User: The target is a pentapeptide repeat-containing protein.

Target sequence: MIDSKKIIYKGKKAVDEWITNHPDQRLDLSNLRFDKYDFKGWRLSRSIFNNASFIDCNFSEADISEISALNTNFSGCDFNNASLNRSNFSGSNCTGADFTNAWLYRCNFSGADLSNANFHLATTHKVKWPNDIILK

Starting binder: SMLKYLLKLARKLYKKFGKKLPAHIEAGFRTLIEVAAAGNKDDAKALAKQLARSLAQSKSPGVKEQKKDPDHDSFVKAQKKVAASQ

Model: The structures and outcomes here are all computed predictions, untested by experiment.

User: Binder Leu47 rests against target Trp103 and Tyr105. Is L47W something I'd regret ordering?

Model: Probably; predicted binding gets much worse. Tryptophan also reaches target Asn85 and Thr123, but binder Asp43 and Gln50 lose contacts, suggesting that the bulky ring crowds its neighbours.

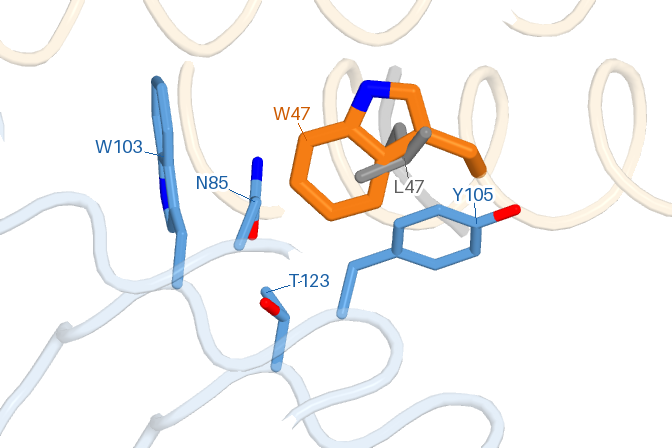
L47W, with the old side chain gray, the new one orange, and target Asn85, Trp103, Tyr105 and Thr123 blue. Each close-up shows one of several predicted models, with close polar atoms joined by dashes; only those that persist from model to model count as bonds in the text.

User: Binder Pro22 grazes target Arg43, Ala27 meets target Asp63, and Leu51 meets target Trp103. True or false: P22S+A27T+L51F changes binding very little.

Model: False; predicted binding deteriorates sharply. The binder shifts, with Thr27 and Phe51 against target Trp103, Ser22 unengaged, and backbone hydrogen bonds to target Arg43 gone. No single swap can be blamed.

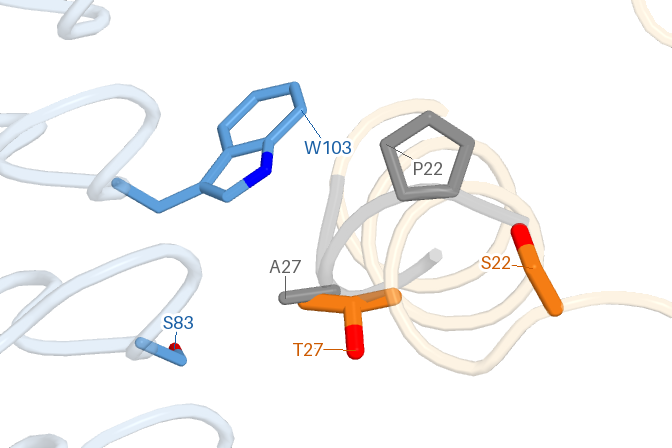
A27T and P22S with target Ser83 and Trp103, the old binder overlaid on the new pose.

User: Binder Ala23 sits against target Arg43. Suppose A23L were introduced: what would happen?

Model: Binding is expected to weaken. Leucine still touches Arg43, but binder Lys19 and Leu21 lose their backbone hydrogen bonds to it, perhaps because the larger side chain prevents a close approach.

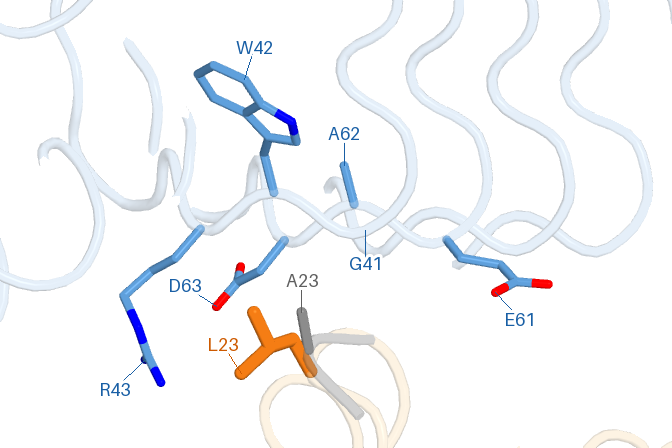
A23L near target Trp42, Arg43, Glu61 and Asp63.

User: Binder Asp43, in helix 3, forms salt bridges with target Arg106 and Lys126 and hydrogen bonds with target Tyr105 and His125. Binder Lys20 has no lasting contact. What is the net effect of K20Y+A23R+D43Q?

Model: A large predicted loss, with no reliable binding pose. Removing the acid beside two positive residues may contribute, though the swaps aren't separated.

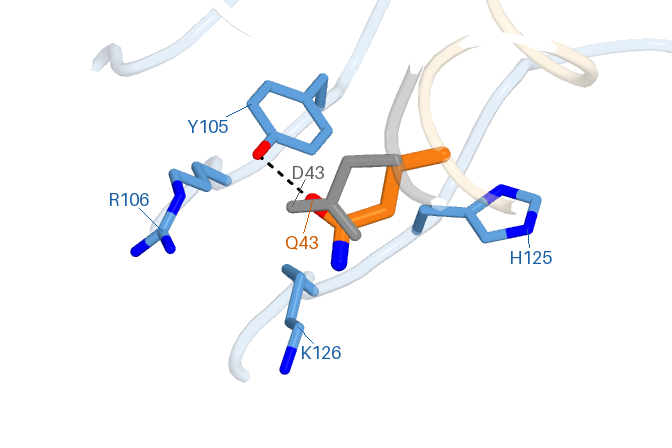
D43Q with target Tyr105, Arg106, His125 and Lys126.

User: Binder Gln50 touches target Trp103 and hydrogen-bonds to the target's Thr123 and Asn101 backbone. I'm deciding whether to order Q50L. Does it bind better or worse?

Model: Worse; predicted binding drops. Leucine preserves the packing but cannot make those hydrogen bonds, so this spot seems to prefer a polar group.

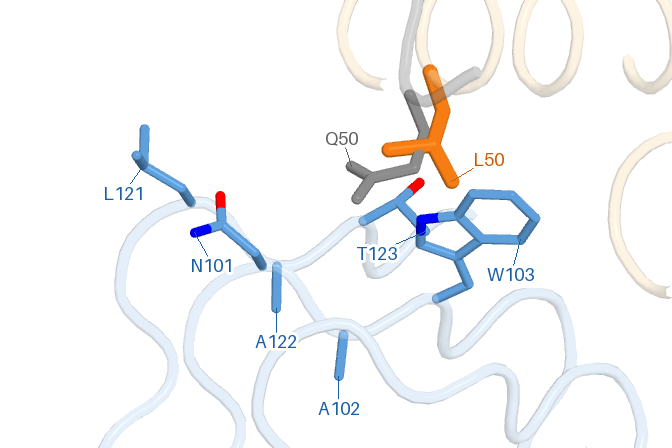
Q50L among target Asn101, Trp103 and Thr123.

User: Returning to binder Pro22, Asp43 and Gln50, does P22W+D43Y+Q50L make a weaker binder?

Model: Yes, far weaker in the prediction, and its placement becomes uncertain. Q50L is already unfavorable alone, and losing the Asp43 salt bridges plausibly adds to that.

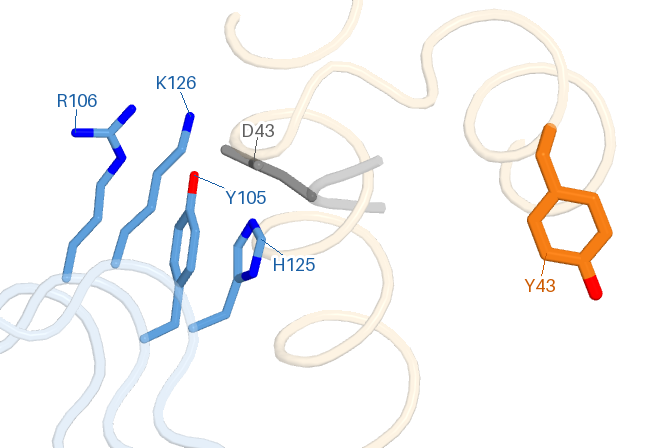
D43Y overlaid on the earlier pose, with target Tyr105, Arg106, His125 and Lys126.

User: Binder Ala27, in helix 2, lies against target Asp63. Would I regret ordering A27N?

Model: Not really; predicted binding is about unchanged. Asparagine hydrogen-bonds to target Ser65, Ser83 and Asn85, but the pose moves and other bonds disappear, possibly cancelling the gain. The swap isn't kept.

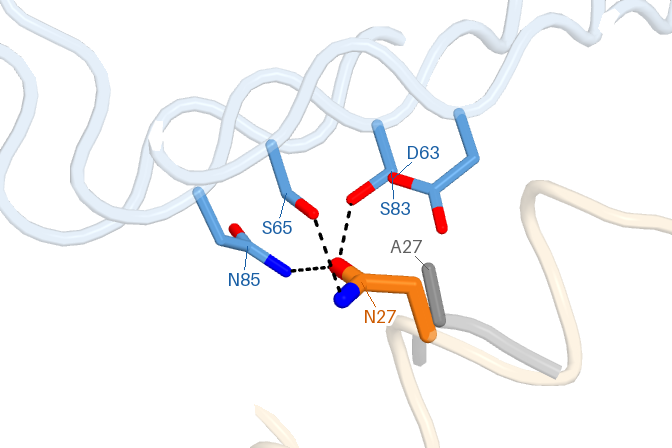
A27N with target Asp63, Ser65, Ser83 and Asn85.

User: Binder Leu21 makes a backbone hydrogen bond with target Arg43, and binder Asp42, beside the salt-bridging Asp43, skims target His125. True or false: L21M+D42E+D43T changes binding very little.

Model: False; modelled binding deteriorates. Met21 keeps the backbone bond and Glu42 finds no stable partner. Thr43 touches target Tyr105 and His125 without aspartate's hydrogen bonds or salt bridges, a plausible but unisolated cause.

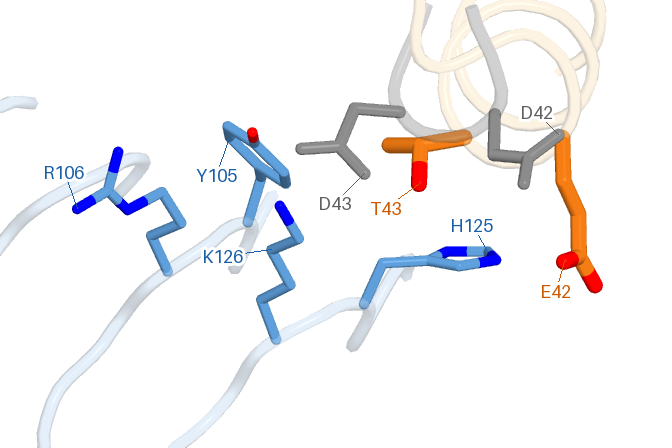
D43T and D42E with target Tyr105, Arg106, His125 and Lys126.

User: Suppose Q50S replaced the binder glutamine that bonds to target Asn101 and Thr123. What would happen?

Model: Little change in binding is predicted, so glutamine stays. Serine retains the packing and the Thr123 hydrogen bond. Since leucine loses that bond, it may matter more than the one to Asn101.

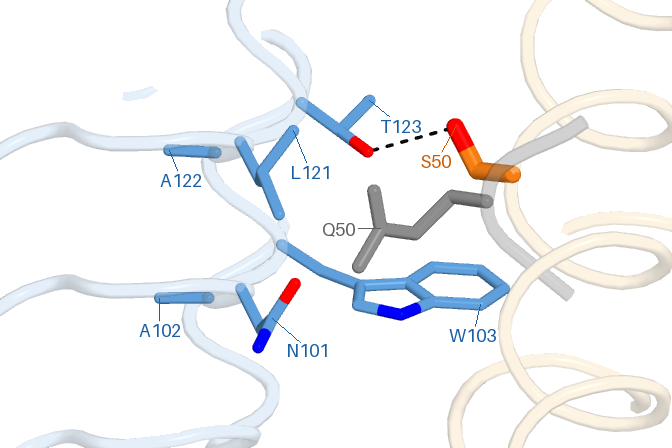
Q50S among target Asn101, Trp103 and Thr123.

User: Binder Arg30 forms a salt bridge with target Asp63 and a hydrogen bond with target Ser65. What is the net effect of R30Q?

Model: A net gain in predicted binding, making this the best design so far. Gln30 has no persistent target contact, while binder Arg53 and Gln57 gain hydrogen bonds to target Asn101 and Asn81, respectively. Some bonds to target Arg43 vanish too, so the contacts don't clearly explain the gain.

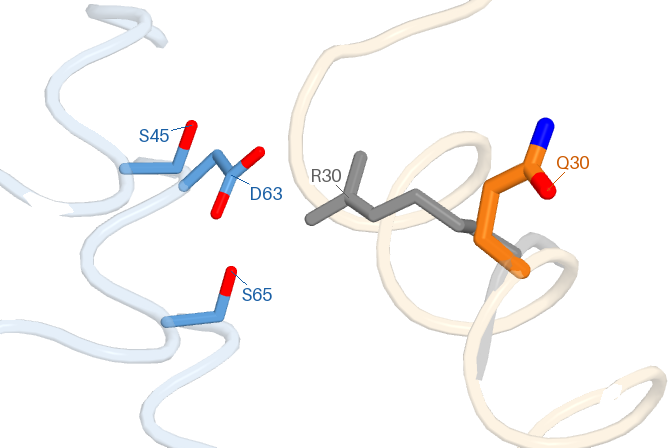
R30Q with target Ser45, Asp63 and Ser65.

User: Binder Glu34 pairs with target Arg86 but lies near the like-charged target Glu66. I'm considering E34K on top of R30Q. Better or worse?

Model: Much worse; computed binding drops steeply. Lysine bridges to Glu66 instead. The Arg86 pairing appears more valuable, and a positive charge near that arginine may be repelled.

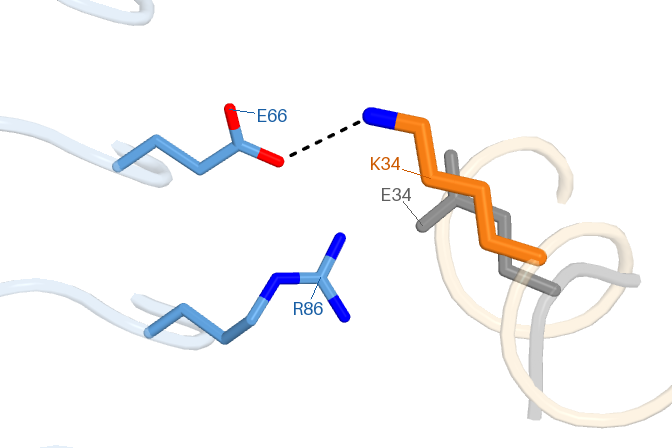
E34K with target Glu66 and Arg86.

User: Binder Lys41, in helix 3, has no regular contact with the target. Does K41L weaken binding?

Model: No, predicted binding is about the same. Leucine is similarly unengaged, although the pose shifts and binder Glu26 regains its salt bridge with target Arg43. The best design so far still carries only R30Q.

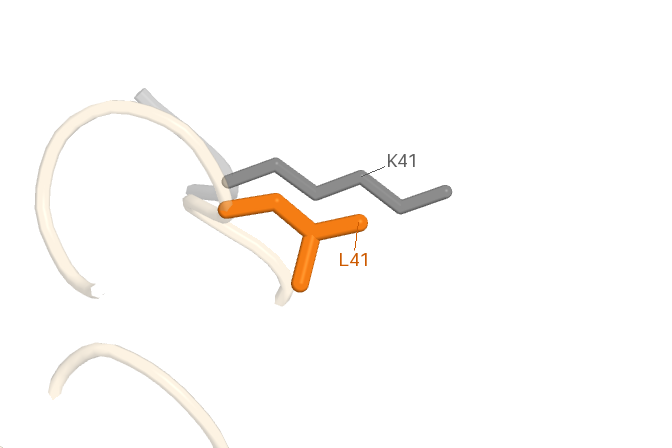
K41L, with no target residue near enough to draw.

User: Binder Val35 and Asp43 both touch target Tyr105, and binder Gln57 bonds to target Asn81. Is V35D+D43H+Q57E an order I'd regret?

Model: Probably; predicted binding is far worse, and no dependable pose emerges. Putting a charge against the tyrosine ring and removing the acid beside target Lys126 could both contribute.

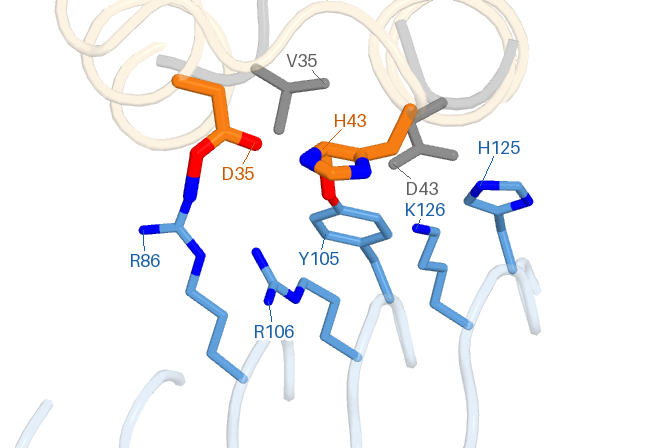
D43H and V35D with target Arg86, Tyr105, Arg106, His125 and Lys126.

User: Binder His24 hydrogen-bonds to the target's Glu61 backbone, Asp43 pairs with target Lys126, and Leu51 touches target Trp103. True or false: H24F+D43E+L51I changes binding very little.

Model: False; predicted binding deteriorates greatly. Phe24 reaches target Trp103 but loses the Glu61 bond. Glu43 makes salt bridges but no hydrogen bond to target His125. Ile51 still meets Trp103, while binder Leu47 leaves it. Any of these changes might be responsible.

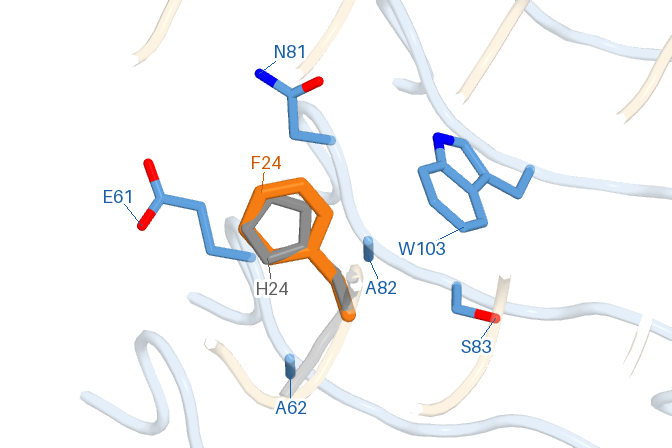
H24F with target Glu61, Asn81, Ala82 and Trp103.

User: Binder Ala23 and Ala46 nestle against target Arg43 and His125, respectively, and binder Arg53 bonds to target Asn101 and Leu121. What would happen with A23S+A46G+R53K?

Model: Binding is predicted to weaken severely, leaving no trustworthy pose to inspect. Glycine might loosen helix 3, and lysine might not reproduce arginine's bonds.

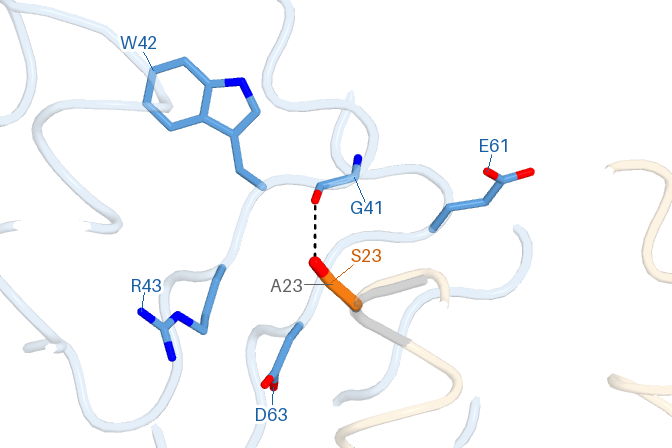
A23S near target Trp42, Arg43, Glu61 and Asp63.

User: The binder's Lys41 lacks stable target contacts, as do its Phe75 and Gln79 in helix 5. What is the net effect of K41L+F75L+Q79L?

Model: A large net gain in predicted binding, and all three swaps are kept. None of these leucines steadily touches the target. Binder His24 gains a backbone-to-backbone bond with target Glu61, Glu26 pairs with target Arg43, and Asp42 bonds to target His125, while binder Arg53, Ser54 and Gln57 lose hydrogen bonds. K41L alone is neutral, so the helix 5 swaps seem necessary, perhaps acting through the binder's own packing.

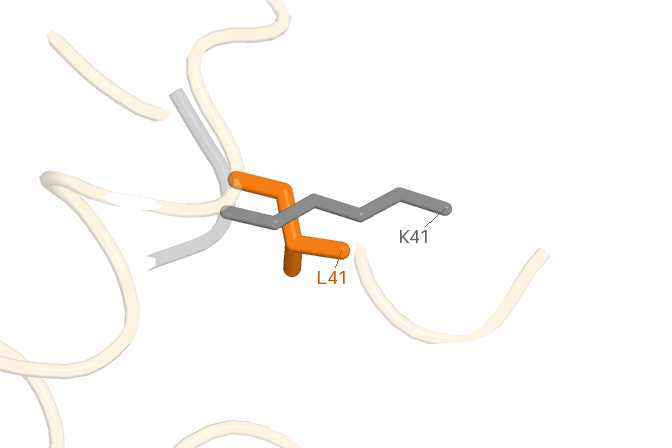
K41L, with no target residue within drawing distance.

User: Which design is best overall?

Model: R30Q+K41L+F75L+Q79L, predicted to bind far better than the start: SMLKYLLKLARKLYKKFGKKLPAHIEAGFQTLIEVAAAGNLDDAKALAKQLARSLAQSKSPGVKEQKKDPDHDSLVKALKKVAASQ

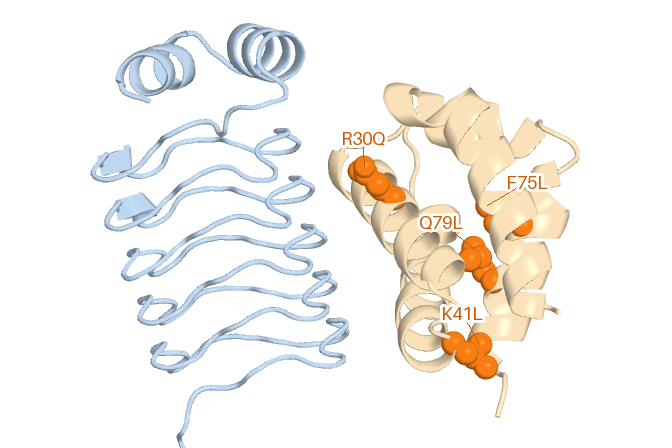
The final complex, with the target pale blue, the binder pale orange and the changed side chains as orange spheres.

User: What does this target want from a binder?

Model: The predictions favor an interface carried by binder helices 2 and 3. Helix 2 suits a small residue at 23 against target Arg43, histidine at 24 by target Glu61, and an acid at 34 facing target Arg86. At 30, glutamine does better than arginine.

Helix 3 suits aspartate at 43 among target Tyr105, Arg106, His125 and Lys126, though every trial replacing it includes other swaps. It also suits leucines at 47 and 51 against target Trp103, and a polar side chain at 50 that bonds to target Thr123. Away from the interface, leucines at 41, 75 and 79 are favored as a set.

The predictions argue against extra bulk at binder positions 23 and 47, charge reversal at 34, and a purely hydrophobic side chain at 50.